Q: What is the target, and where is its site?

A: It is a DUF4174 domain-containing protein from Lentimicrobium, and the sequence may cover just one domain. The site is mostly helical and includes the chain's C-terminal end. All structures and outcomes here are computational predictions, and none comes from an assay.

Q: The target sequence is: MKALVFVFLIIFYSGMNGIAQNRIQGWNTEKITSIQVELTSPDSETEIYIFNTKQDIDTIISFLKNIDFRELNGNSIDAEVQKNNWKCKIVFQGQRDQVYLYKKSGCVGKTSFLIDDNVIENFRIMVEELLSKAQ

The starting binder, a 118-residue nanobody, is: QVQLQESGGGLVQAGGSLRLSCAASGTTSSIRSAGWYRQAPGKEREFVATIFATGFAFYADSVKGRFTISRDNAKNTVYLQMNSLKPEDTAVYYCAVIFEDERGPRYWGQGTQVTVSS

How should I read the swaps?

A: Numbering runs sequentially along each chain, with no antibody scheme. Swaps are always in the binder, and each round is judged against the incumbent, the best design so far. That is initially the starting nanobody, which cannot be placed on the target with confidence.

Q: Would the binder bind better or worse after S33V, in CDR1?

A: Worse, by prediction. Valine replaces a small hydroxyl side chain with a branched, nonpolar one. Neither version has a reliable pose, so contacts cannot explain the drop.

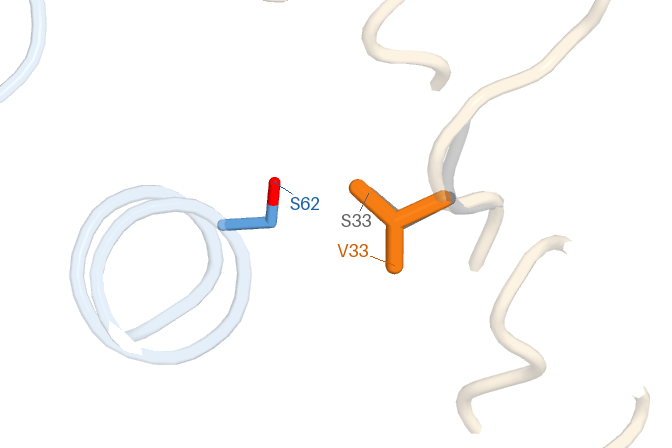
S33V near target S62, with the old binder laid onto the new pose; in all close-ups the old side chain is gray, the new one orange and target residues blue. The close-ups each come from a single predicted structure, whose polar contacts are dashed; some don't hold up in repeat predictions, and the text doesn't count them.

Q: Is binding lost with R106W, in CDR3?

A: Yes, predicted binding declines. A flexible positive side chain becomes a bulky aromatic one. Charge or size might matter, but the placement is uncertain before and after.

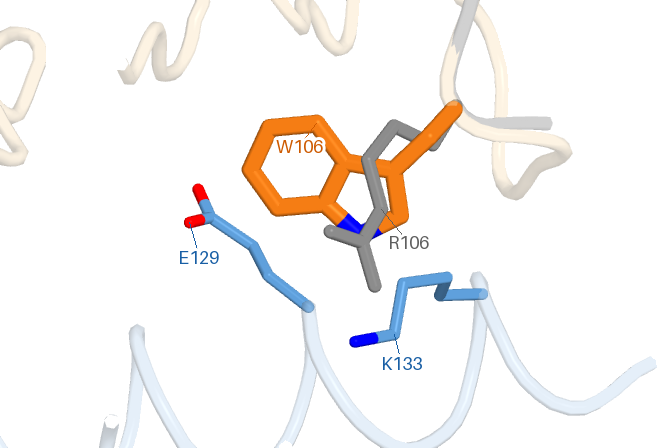
R106W with target E129 and K133, the old binder laid onto the new pose.

Q: Does F58L, in CDR2, cost us anything in binding?

A: Yes, it is expected to. Leucine stays hydrophobic but lacks the broad, flat ring. With no dependable pose, I can only suspect that greasiness alone is not enough here.

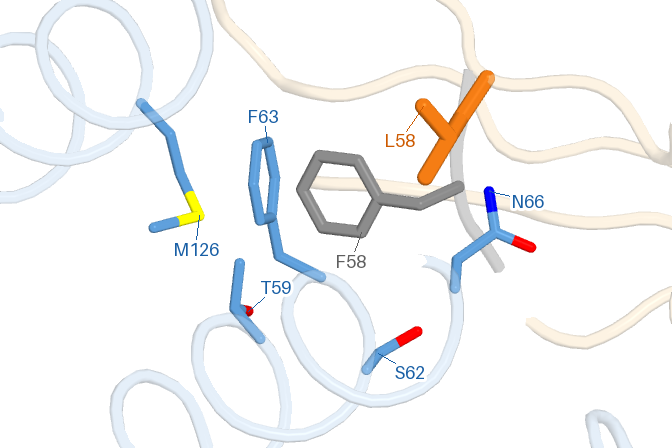
F58L with target T59, S62, F63, N66 and M126.

Q: Is T54S, also in CDR2, a gain or a loss?

A: Seemingly a loss, as modelled. Serine keeps the hydroxyl and drops a methyl group. The binder's position remains unresolved, leaving no contact to blame.

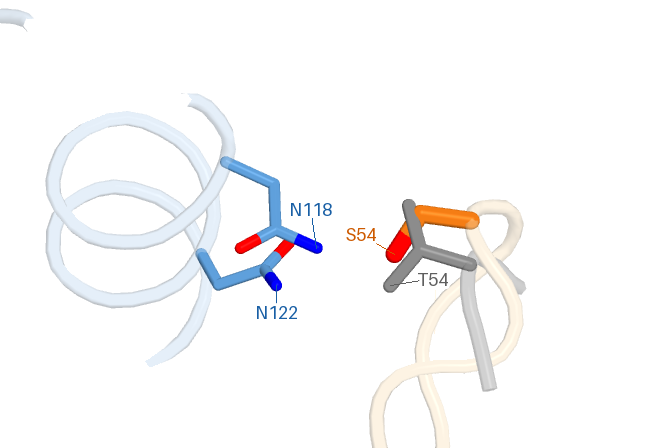
T54S with target N118 and N122.

Q: Does F52N+F58S make this binder stickier?

A: No, it is predicted to be less sticky. Two CDR2 rings give way to small polar groups, removing much nonpolar surface. The pose stays uncertain, and the two effects cannot be separated.

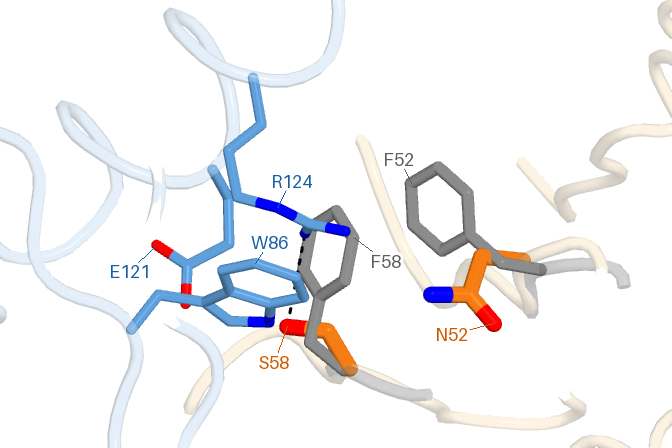
F52N+F58S with target W86, E121 and R124, the old binder laid onto the new pose.

Q: With F52S alone, would you call the result a stronger or weaker binder?

A: Weaker, in the prediction. Removing this ring is enough to hurt even with F58 intact. That suggests the aromatic bulk is useful, though there is no trustworthy pose to show how.

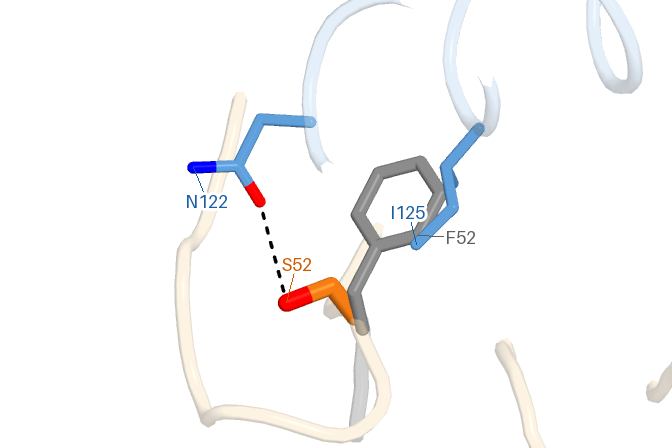
F52S with target N122 and I125, the old binder laid onto the new pose.

Q: Would the binder do better or worse after R106N?

A: Neither; predicted binding is similar. The neutral asparagine rests against target E129, whereas the arginine version could not be placed. A positive charge thus seems dispensable at this stage, and tryptophan's trouble may have been its bulk. The starting design stays the incumbent.

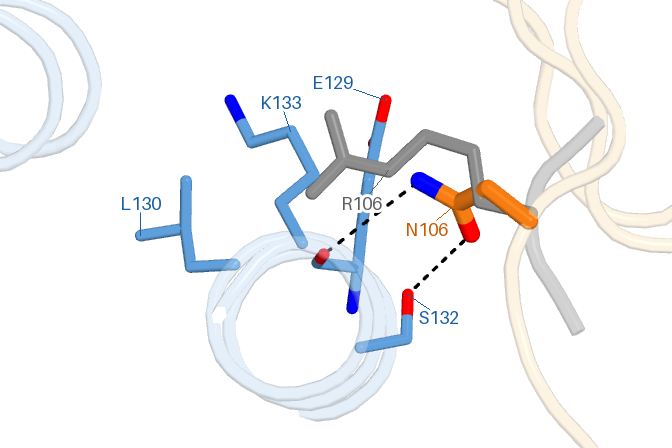
R106N with target E129, L130, S132 and K133.

Q: Is binding lost with R32D, in CDR1?

A: Yes, computed binding falls. The swap shortens the side chain and reverses its charge, which would be unwelcome near acidic residues. That is conjecture, since neither version settles into a clear pose.

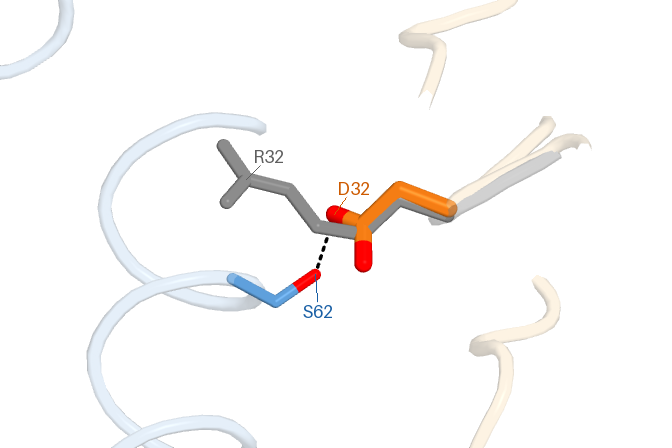
R32D with target S62, the old binder laid onto the new pose.

Q: Does S33T cost us anything?

A: Yes, some predicted binding is lost. Threonine keeps the hydroxyl but, like valine, branches close to the backbone. Both results would fit a position with little room, although no reliable contacts confirm it.

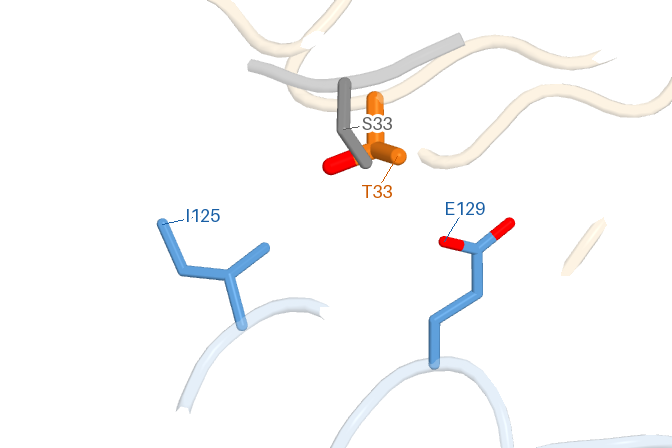
S33T with target I125 and E129.

Q: Is R32S a gain or a loss?

A: It looks like a loss in the model, again without a clear placement. Serine adds no negative charge, so repulsion cannot explain both swaps here. Arginine's reach or positive charge probably contributes something.

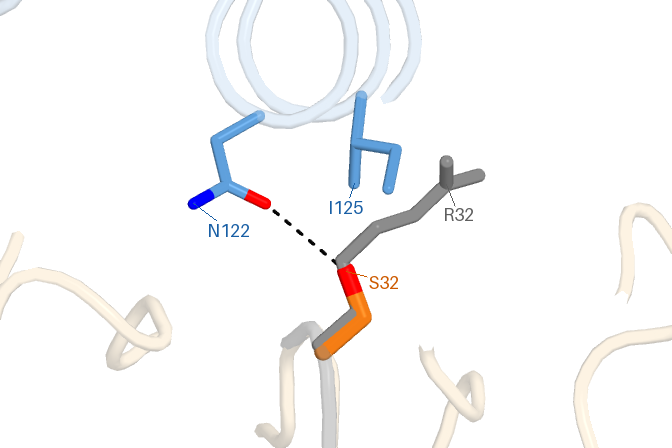
R32S with target N122 and I125, the old binder laid onto the new pose.

Q: Does Y59W, at the end of CDR2, make the binder stickier?

A: Yes, it is predicted to be stickier. The binder now takes a defined pose, with tryptophan just grazing target S62 and N66. Such light contact hardly explains the gain; perhaps the larger ring steadies the binder's own surface. Y59W becomes the incumbent.

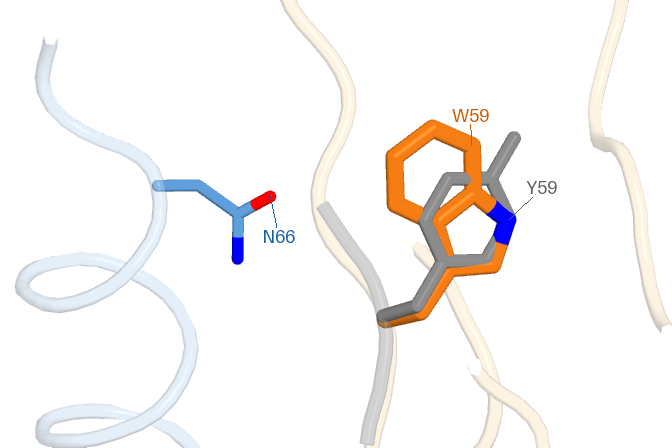
Y59W with target N66.

Q: With G104D+R106K added in CDR3, is it a stronger or weaker binder?

A: Stronger, by prediction. Position 104 has no consistent target contact as either glycine or aspartate. Lysine does what arginine does in the incumbent, lying against target E129 and forming a salt bridge with it. Elsewhere, binder W59 now rests on target N66.

Replacing glycine may restrain the loop, or lysine may fit more neatly, but neither swap can be credited alone. Both join Y59W in the incumbent.

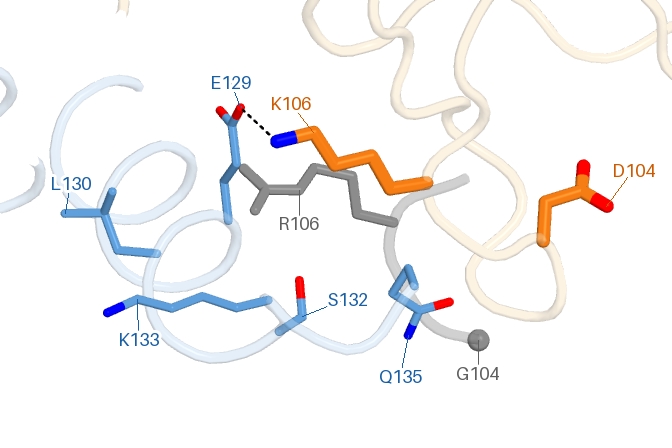
G104D+R106K with target E129, L130, S132, K133 and Q135.

Q: Would it bind better or worse after reverting with W59Y?

A: Worse, according to the prediction. Tryptophan's packing against target N66 gives way to a backbone hydrogen bond with that residue, and binder F47 picks up contact with target S62. These apparently do not make up for the larger ring. Tryptophan is favored in both backgrounds, so it stays.

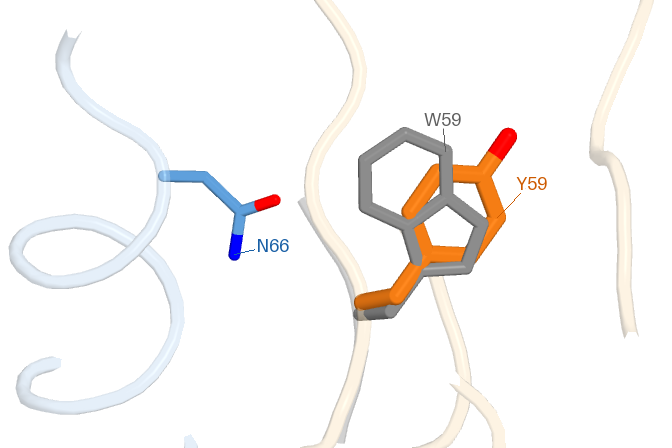
W59Y with target N66.

Q: Is binding lost with R32M?

A: Yes, predicted binding drops sharply. In the incumbent, R32 lies against target I125 and forms a salt bridge with target E128. Methionine is long and could offer nonpolar contact, but it has no charge, and the whole pose becomes uncertain. Together with the aspartate and serine results, this suggests that the positive charge helps anchor the binder.

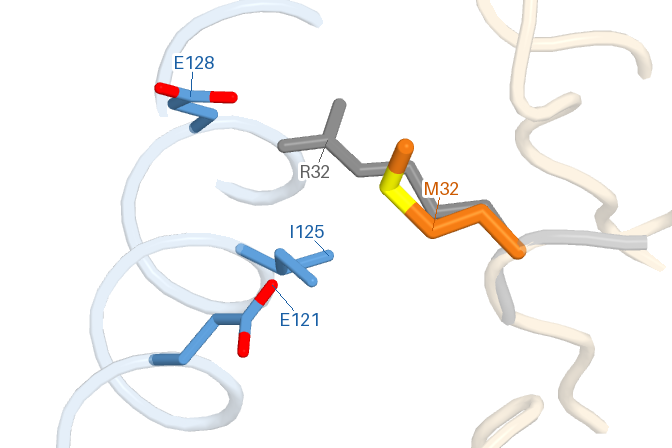
R32M with target E121, I125 and E128.

Q: Does I98V, in CDR3, cost us anything?

A: No cost; predicted binding holds about level. Valine is one carbon smaller and still sits against target E129. Binder S33 gains a hydrogen bond to E129, while binder Y37 loses its own and K106 stops packing there. The changes may roughly cancel, and the incumbent keeps I98.

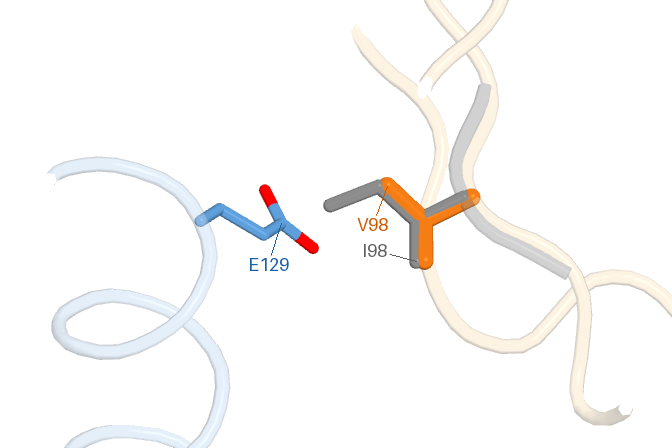
I98V with target E129, the old binder laid onto the new pose.

Q: Is P105N, in CDR3, a gain or a loss?

A: A large predicted gain. Proline has no lasting contact with the target, whereas asparagine lies against the terminal Q135 and hydrogen-bonds to it. Its amide can both donate and accept hydrogen bonds, which suits a glutamine partner. Removing proline's ring may also free the loop to follow the target's tail.

The pose shifts too. Binder R32 gains packing with target E128, binder Y37 with target Q55, and binder F47 with target T59. In CDR2, F52 loses contact with target F63, T54 with target N118, and F56 with target N66. The benefit may therefore come from reseating the binder as well as from the new bond. P105N is carried forward.

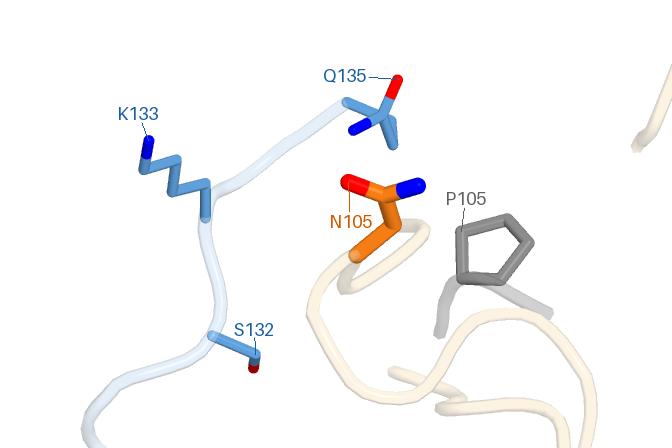
P105N with target S132, K133 and Q135.

Q: Which design is best overall?

A: The one carrying Y59W+G104D+P105N+R106K. It is predicted to bind far better than the start, and its interface is modelled with confidence.

Its sequence is: QVQLQESGGGLVQAGGSLRLSCAASGTTSSIRSAGWYRQAPGKEREFVATIFATGFAFWADSVKGRFTISRDNAKNTVYLQMNSLKPEDTAVYYCAVIFEDERDNKYWGQGTQVTVSS

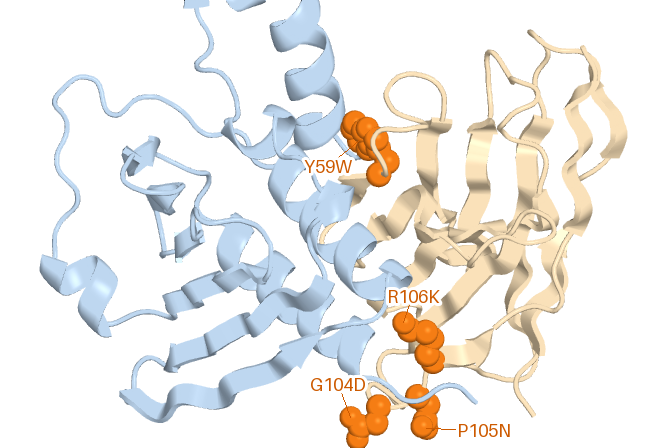
The final complex, with the target pale blue, the binder pale orange and side chains that differ from the start as orange spheres.

Q: What does this target want from a binder?

A: The predictions favor an aromatic CDR2 face against the helices. Binder F52 covers target N122, I125 and M126; F56 meets target F63 and N122; and F58 spans target T59, S62, F63, N66 and M126. Binder T54 hydrogen-bonds to target N122. Tryptophan is preferred at 59, although its final contact, with target N66, is through the backbone.

They also favor a long, positive side chain at binder position 32 to pair with target E128, and a polar CDR3 along the tail. There, binder D104 and K106 make backbone-to-backbone hydrogen bonds with target K133, while N105, K106 and Y107 engage target Q135. K106 also bonds to the backbone of target E129, beside which position 98 accepts isoleucine or valine.

The framework contributes as well, though no round varies it. Binder Y37 and R45 meet target Q55, Y37 also bonds to target E129, and F47 lies on target T59 and S62. Binder D61 forms a salt bridge with target K65, and binder K64 hydrogen-bonds to target Q25.

Above all, the predictions argue against removing the charge at 32 or keeping proline at 105. More tentatively, because these results come from uncertain poses, they disfavor smaller replacements for F52, T54 or F58, branching at 33, and tryptophan at 106.